Designing a nanobody against the toxin RelE

The target is the addiction module toxin RelE from the Patescibacteria group: MTYQIQVQKSAKKQLDKIPSIYRSKIGKAIDSLAFDPFQGKKLEGELRGNYSIRVWPYRIIYQIYKKELIVLIIEVGHRQGIY

The starting nanobody is: QVQLVETGGGLVQAGGSLRLSCAASGNTSSISFMGWYRQAPGKQRELVAAILSDGNTKYADSVQGRFTISRDNAKNAVYLQMNSLTPEDTAVYFCNANVGFNFDRLTSPRYWGQGTQVTVSS

Here is the predicted structure of the unmutated complex.
């Protein structure tokens, strides 16, 4: 299945803060989700229903809407997470 | 904007072949991949084949070995060669193009052609 990429507004704000040196890599990783969103790690616990992929030093959290063929980007944060 | 025009559909007997064509026009340089989907009556639209800008391909299990997707970079066109057709391949076939992710937008555009009917008689 090929999916349309959508970005939650809060994730857009996080994307805007990404240094230019990482943007190409992050953009390519997000594009790959349109082709294969199930490549990511399925999250459990409080994050159940979400998936993640790692693009060092960042982590991208997203949801898959199979019926609508949408991948919703929810969070793009630094992998080590301060706080 | 991207416009997609499909051709090549029609009626064919089981065991026969058809070649679908999809011509893309407009801002085609932003397309990250193109593909073919199909929708039979009463069924959900399903992926048939996709081709990425780097040339990698993907096929549905039901068509693997029978269908071949290819592209002509000079014409901005993709093709679907369909061999060994069965009545179960009867559907409307849609060309699709996805625009690559862009940091400046919340949604990456997805385009569809109007569809072309393929009917395989027994």
């Amino acid at each position: 299945m090929t999916y349309q990429i959508q970005v939650q507004k809060s994730a857009k704000k996080q994307l805007d803060k990404i240094p230019s040196i990482y943007r190409s890599k992050i953009g390519k990783a997000i594009d790959s989700l349109a082709f294969d969103p199930f490549q990511g790690k399925k999250l459990e616990g409080e994050l159940r229903g979400n998936y993640s992929i790692r693009v060092w030093p960042y982590r991208i959290i997203y949801q898959i809407y199979k019926k609508e063929l949408i991948v919703l980007i929810i969070e793009v944060g630094h992998r080590q997470g301060i706080y | 904007q991207v416009q997609l025009v499909e051709t090549g559909g029609g009626l064919v007997q089981a065991g026969g072949s058809l070649r679908l064509s999809c011509a893309a026009s407009g801002n085609t340089s932003s397309i990250s991949f193109m593909g073919w989907y199909r929708q039979a009556p009463g069924k959900q639209r399903e992926l048939v084949a996709a081709i990425l800008s780097d040339g990698n391909t993907k096929y549905a299990d039901s068509v693997q070995g029978r269908f071949t997707i290819s592209r002509d970079n000079a014409k901005n066109a993709v093709y679907l060669q369909m061999n060994s057709l069965t009545p179960e391949d009867t559907a409307v076939y849609f060309c699709n193009a996805n625009v690559g992710f862009n940091f400046d937008r919340l949604t990456s555009p997805r385009y569809w052609g109007q569809g072309t009917q393929v009917t395989v008689s027994s």

The site spans the target's N-terminal segment and strand (M1 to V7) and a neighbouring helical surface that includes L15, R23, I26, I30, D31 and F35. The nanobody's CDR3 loop follows the strand and reaches onto the helices, while CDR1, CDR2 and the framework gather around target M1, T2, A34 and F35. Numbering is sequential along each chain, not by an antibody scheme, and every change is in the nanobody. All structures and all gains or losses in binding are computed predictions, unchecked by experiment.

1. What does F33S do in CDR1? The mutant scores level with the starting design, which remains the current lead. F33 rests against target T2 and A34, whereas serine touches target F35. Binder Y37 and R110 gain contacts near the target's N-terminus, which may offset the missing ring.

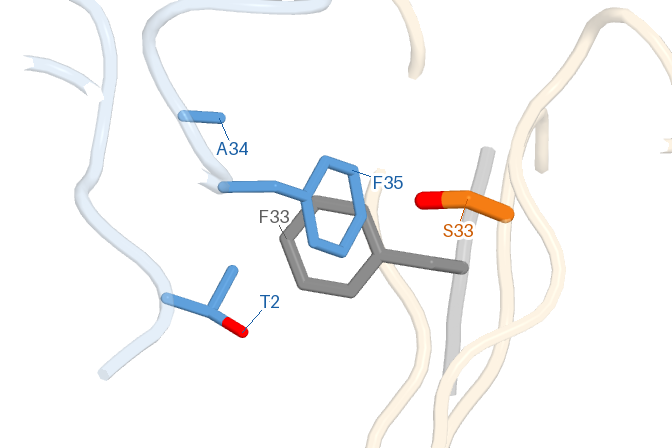
F33S is shown beside target T2, A34 and F35, with the old side chain gray, the new one orange and target residues blue. Throughout, dashed lines are the polar contacts of just the one model drawn; only those that persist from model to model count as bonds in the text.

2. How does K58T+L106P fare? Predicted affinity decreases sharply, and no reliable complex emerges. In the current lead, K58 lies against target F35, and L106 forms a backbone hydrogen bond with target V7. Proline lacks an amide hydrogen and restricts the backbone, so it could disrupt that pairing, though K58T may share the blame.

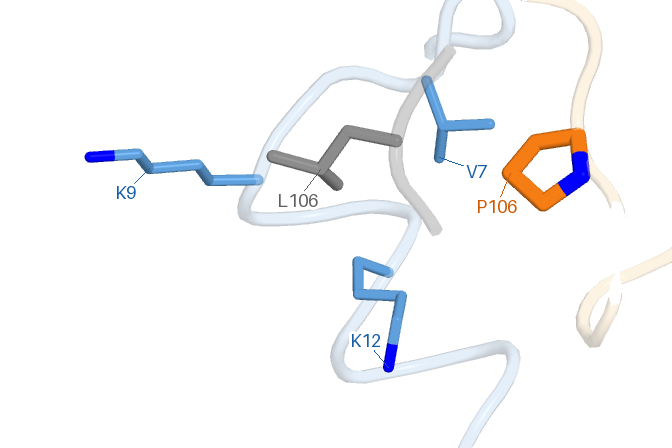
L106P is overlaid on the earlier design's pose, near target V7, K9 and K12.

3. What about F33L+R110H? Predicted affinity is essentially unchanged, and neither change is kept. Leucine preserves the contacts with target T2 and A34 and adds F35, plausibly serving as a nonpolar stand-in for the ring. H110 only grazes target Q4 and lacks the arginine's hydrogen bond to the backbone of target L69.

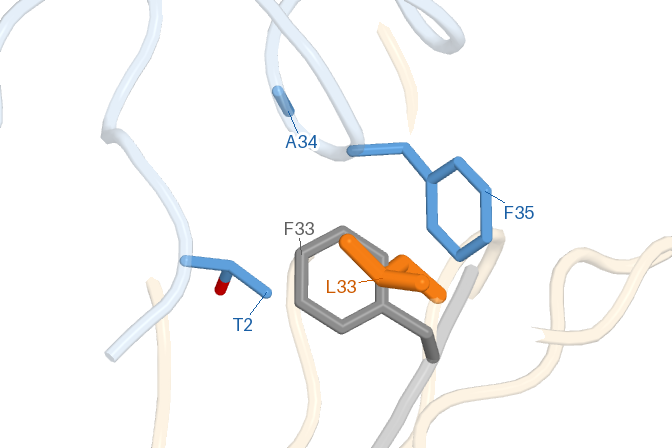
F33L is shown with target T2, A34 and F35.

4. What follows from F101H in CDR3? This mutant scores far below the current lead and cannot be placed reliably on the target. F101 nestles among target L15, G27 and I30, with its backbone hydrogen-bonded to target D31. Histidine is also aromatic, but smaller and more polar, and probably suits this greasy patch poorly.

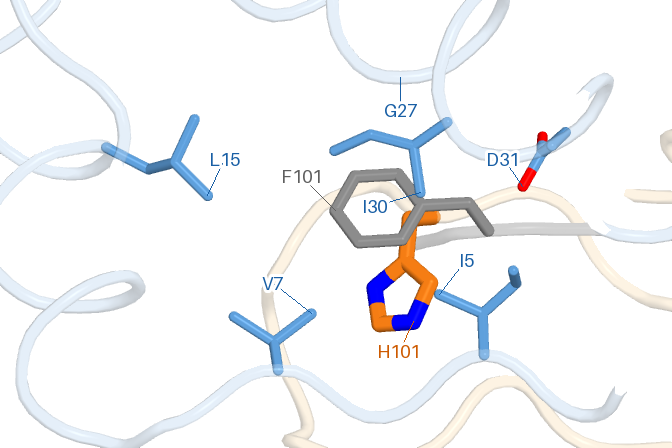
F101H is shown among target I5, V7, L15, G27, I30 and D31.

5. Where does L106G land? It scores above the current lead and takes its place. Leucine touches target V7, K9 and K12, while glycine only brushes V7 and K12 and loses the backbone bond. Elsewhere, binder S32 meets target D31, F33 reaches target F35 and F101 reaches target I5, although S108 loses its backbone bond to that residue. Glycine's flexibility may let the loop settle more comfortably.

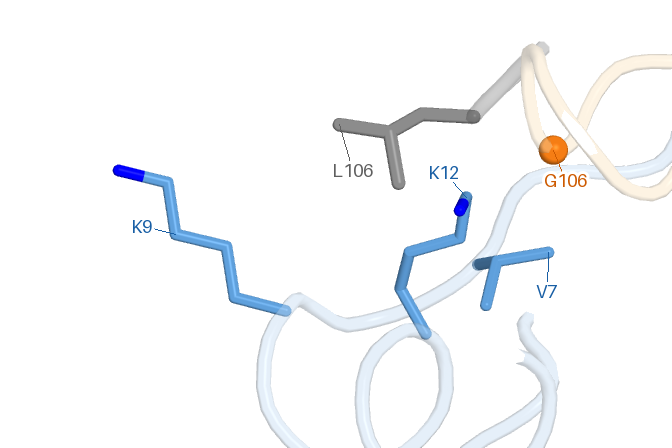
L106G is shown beside target V7, K9 and K12.

6. What is the effect of A50S+K58F in CDR2? Predicted affinity decreases steeply, with no dependable pose. Both original residues touch target F35, and K58 also hydrogen-bonds to its backbone. A phenylalanine side chain cannot supply that bond, and serine adds polarity beside the target's ring, so either change could be responsible.

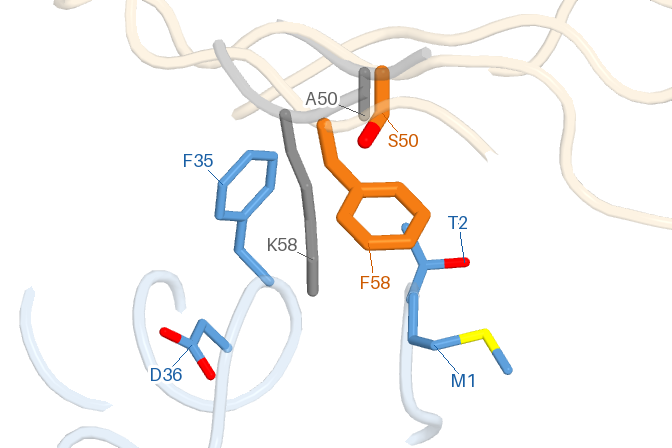
K58F and A50S are shown with target M1, T2, F35 and D36.

7. How does F33I+N56R compare? Predicted affinity increases, and both changes join L106G in the current lead. I33 keeps contact with target A34 and F35 while letting go of T2. Where N56 hardly reaches target F35, the longer arginine lies against it and hydrogen-bonds to target S32. The gain belongs to the pair, since neither change is tested alone.

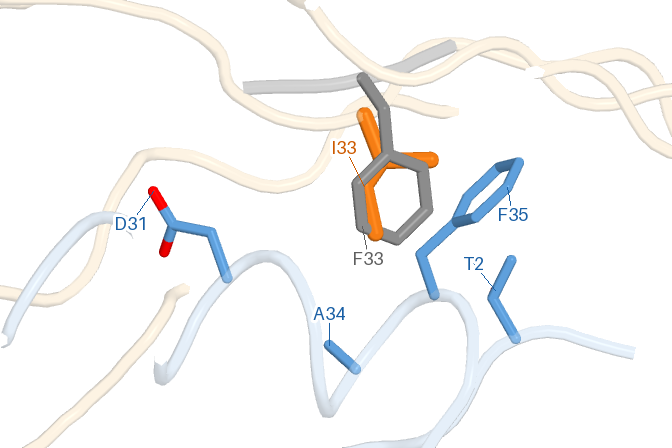
F33I is shown near target T2, D31, A34 and F35.

8. What happens with I33Y+K58Y? The mutant scores far below the current lead. Both tyrosines touch target F35, but position 33 loses target A34, and position 58 loses its hydrogen bonds to the backbone of target M1 and F35. Binder R56 also parts from target S32 and F35. Two large rings may crowd this corner.

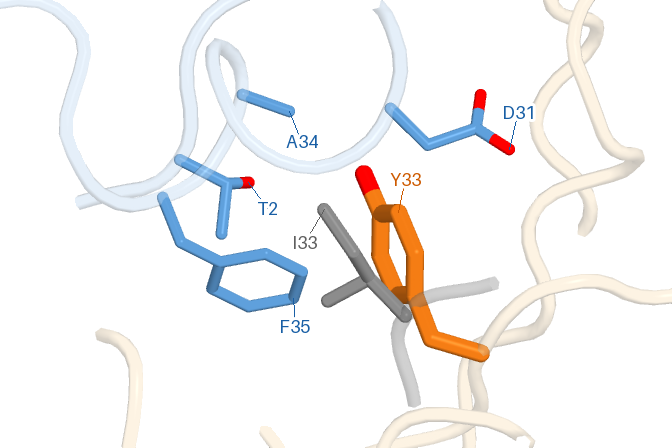
I33Y is shown near target T2, D31, A34 and F35.

9. And K58R+F101I? There is a large decrease in predicted affinity. R58 keeps the bond to the backbone of target F35 but not M1. I101 stays in the hydrophobic patch yet no longer reaches target L15, and binder D104 comes close to the like-charged target D16. Shape may matter here as well as chemical class, though the two changes cannot be separated.

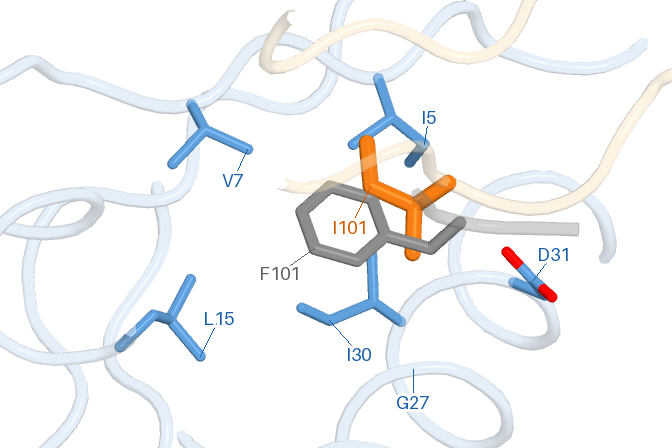
F101I is shown among target I5, V7, L15, G27, I30 and D31.

10. What does the added hydroxyl of F103Y do? The mutant scores below the current lead. F103 contacts target L15, R23, I26 and G27, and its backbone hydrogen-bonds to target K12. Tyrosine retains only the L15 and R23 contacts, suggesting that the hydroxyl keeps the ring from seating fully.

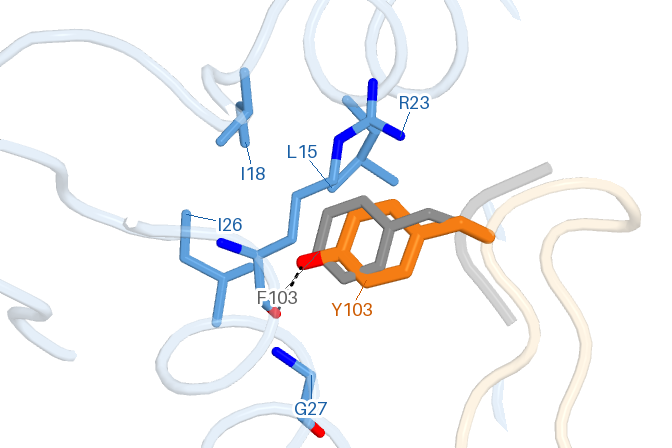
F103Y is shown with target L15, I18, R23, I26 and G27.

11. How does N98I+G100K turn out? It scores above the current lead, and both changes are carried forward. N98 and G100 make only glancing contact, whereas I98 rests on target T2 and Y3, and K100 lies against target D31. Backbone bonds also return between G106 and target V7 and between S108 and target I5. Extra nonpolar contact and a positive charge near an aspartate could both help.

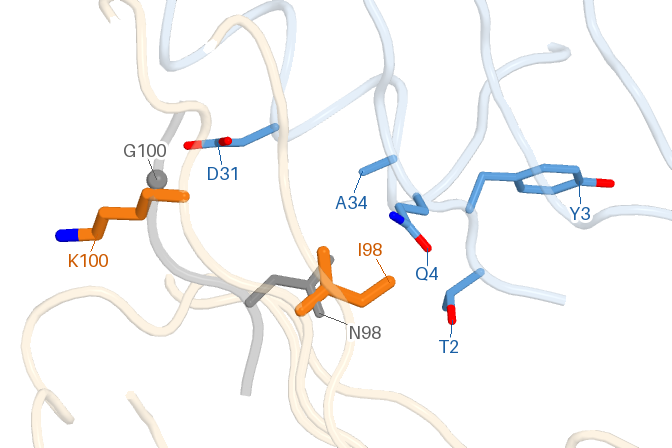
N98I and G100K are shown with target T2, Y3, Q4, D31 and A34.

12. What comes of F103Y+R110H? Predicted affinity decreases greatly. Tyrosine again gives up target K12, I26 and G27. H110 trades the arginine's hydrogen bonds with target T2 for one with Q4, and G106 loses its pairing with target V7. F103Y is unfavourable alone in the previous lead, so it probably explains at least part of the drop.

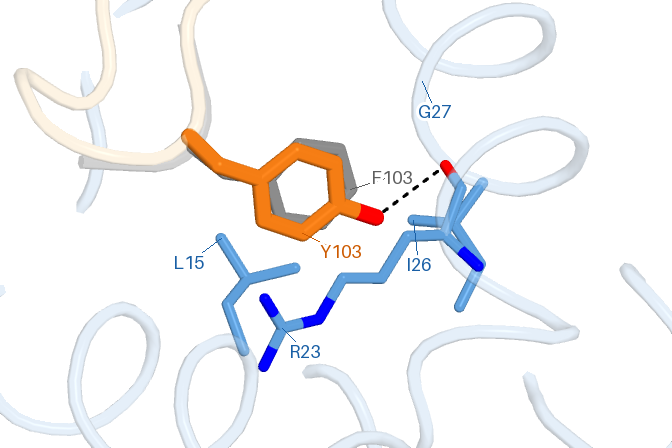
F103Y is shown beside target L15, R23, I26 and G27.

13. Where does I51V+R56V stand? It scores about even with the current lead and is not adopted. Position 51 only skims target F35 with either side chain. V56 still lies against that ring but cannot hydrogen-bond to target S32, which suggests that this bond is dispensable.

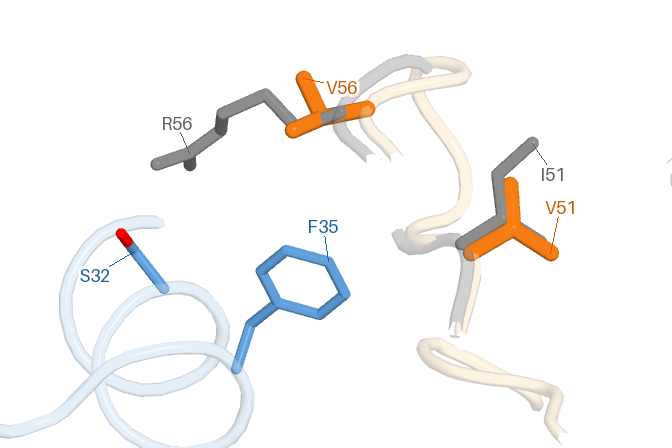
R56V and I51V are shown with target S32 and F35.

14. What does I33S do in this background? The mutant scores far below the current lead. Serine loses target A34 and scarcely meets F35, while G106 and S108 lose their backbone bonds to the target strand. Serine is tolerated here in the starting design, so the interface seems to have come to rely on a nonpolar side chain at 33.

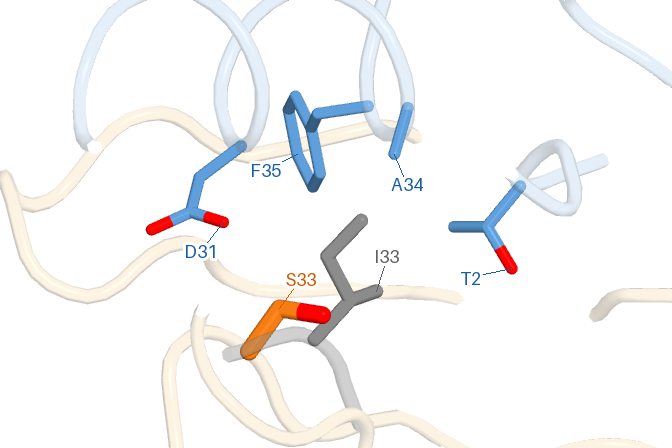
I33S is shown near target T2, D31, A34 and F35.

15. What about I33L+F103E? Predicted affinity decreases by a wide margin. E103 forms a salt bridge with target R23 but abandons L15, I26 and G27. L33 keeps target A34 and F35 and adds T2, so glutamate is the likelier cause: a charge pair apparently cannot repay the loss of hydrophobic contact.

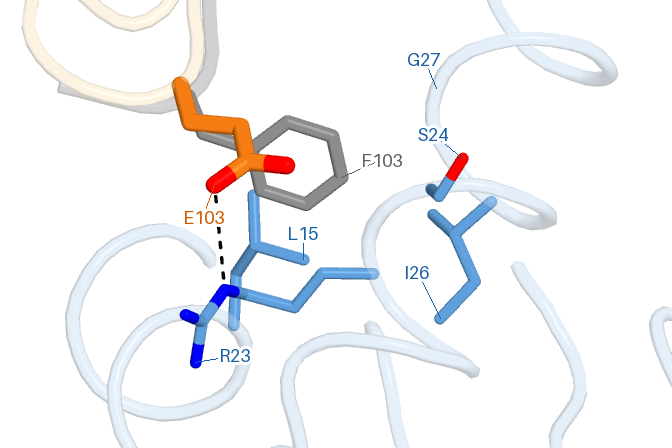
F103E is shown with target L15, R23, S24, I26 and G27.

16. How does T57L+S108Y compare? It scores far below the current lead. Position 57 stays at the fringe of target F35. Y108 still touches target I5 but loses the serine's backbone bond to it, and the bond between G106 and target V7 goes too. The bulky ring may pry the loop from the strand, although T57L is not ruled out.

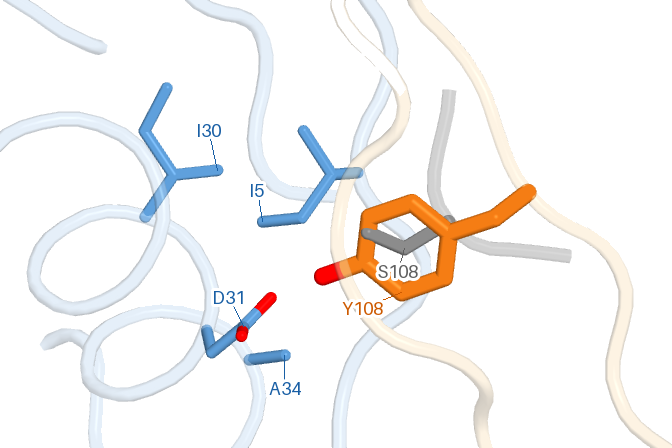
S108Y is shown beside target I5, I30, D31 and A34.

17. What is the result of I33K? Predicted affinity decreases heavily, and the mutant has no trustworthy pose from which to read contacts. I33 sits against the nonpolar target A34 and F35, where lysine would presumably have to bury its charge at a high cost.

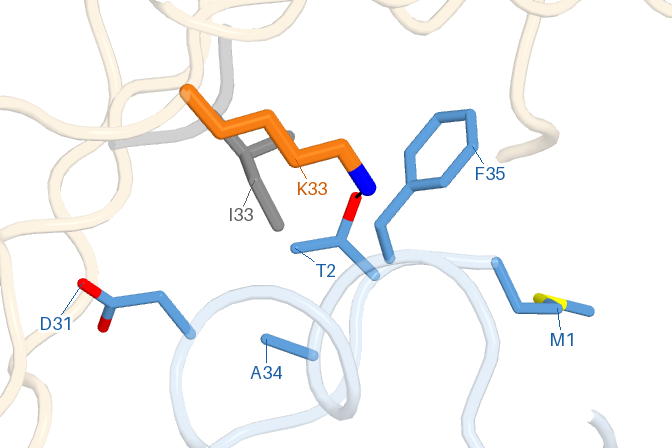
I33K is shown with target M1, T2, D31, A34 and F35.

18. How does A50Y+S108H fare? The pair scores far below the current lead. Y50 gains fuller contact with target F35, but binder R56 loses target S32 and F35, and I33 loses target A34. H108 hydrogen-bonds to target D31 while giving up the backbone pairing with target I5. Each larger side chain may displace more than it adds.

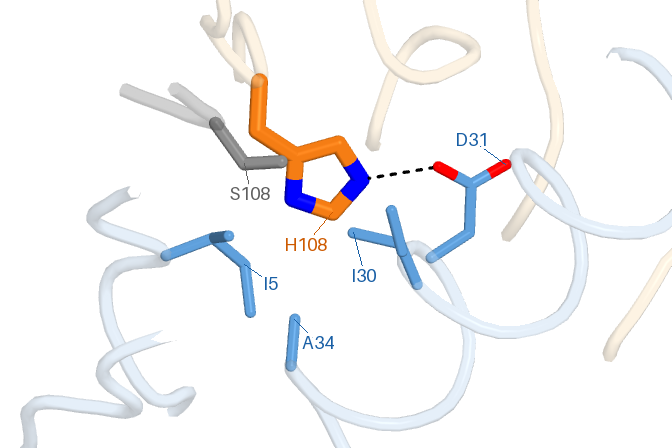
S108H is shown beside target I5, I30, D31 and A34.

The best design carries F33I+N56R+N98I+G100K+L106G, scores far above the start and has a confidently predicted interface: QVQLVETGGGLVQAGGSLRLSCAASGNTSSISIMGWYRQAPGKQRELVAAILSDGRTKYADSVQGRFTISRDNAKNAVYLQMNSLTPEDTAVYFCNAIVKFNFDRGTSPRYWGQGTQVTVSS

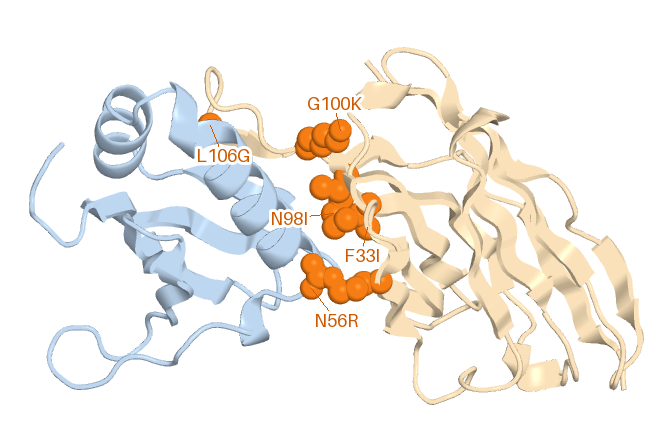
The whole final complex is shown with the target pale blue, the binder pale orange and the side chains that differ from the start as orange spheres.

Against this target, the predictions favor phenylalanine at binder positions 101 and 103, covering the hydrophobic surface around target L15, I26 and I30. Polar replacements do poorly, even when they offer a salt bridge. They also favor small residues at 106 and 108, glycine and serine, whose backbones pair with target V7 and I5. Mutants with proline at 106 or a ring at 108 score far lower, though each carries a second change. Nearby, nonpolar I98 and positive K100 are favored as a pair, against target T2, Y3 and D31.

Around target A34 and F35, the predictions favor a medium-sized nonpolar side chain at binder position 33, with serine and lysine best avoided in the refined interface. Position 56 appears more permissive, accepting arginine or valine. It is prudent to keep A50 small and to retain K58, which hydrogen-bonds to the target backbone, although neither is changed alone. Binder Y37 and R110 complete the modelled grip by hydrogen-bonding to target T2. Throughout, the predictions disfavor new contacts that come at the expense of the two phenylalanines' fit or that crowd the paired backbones.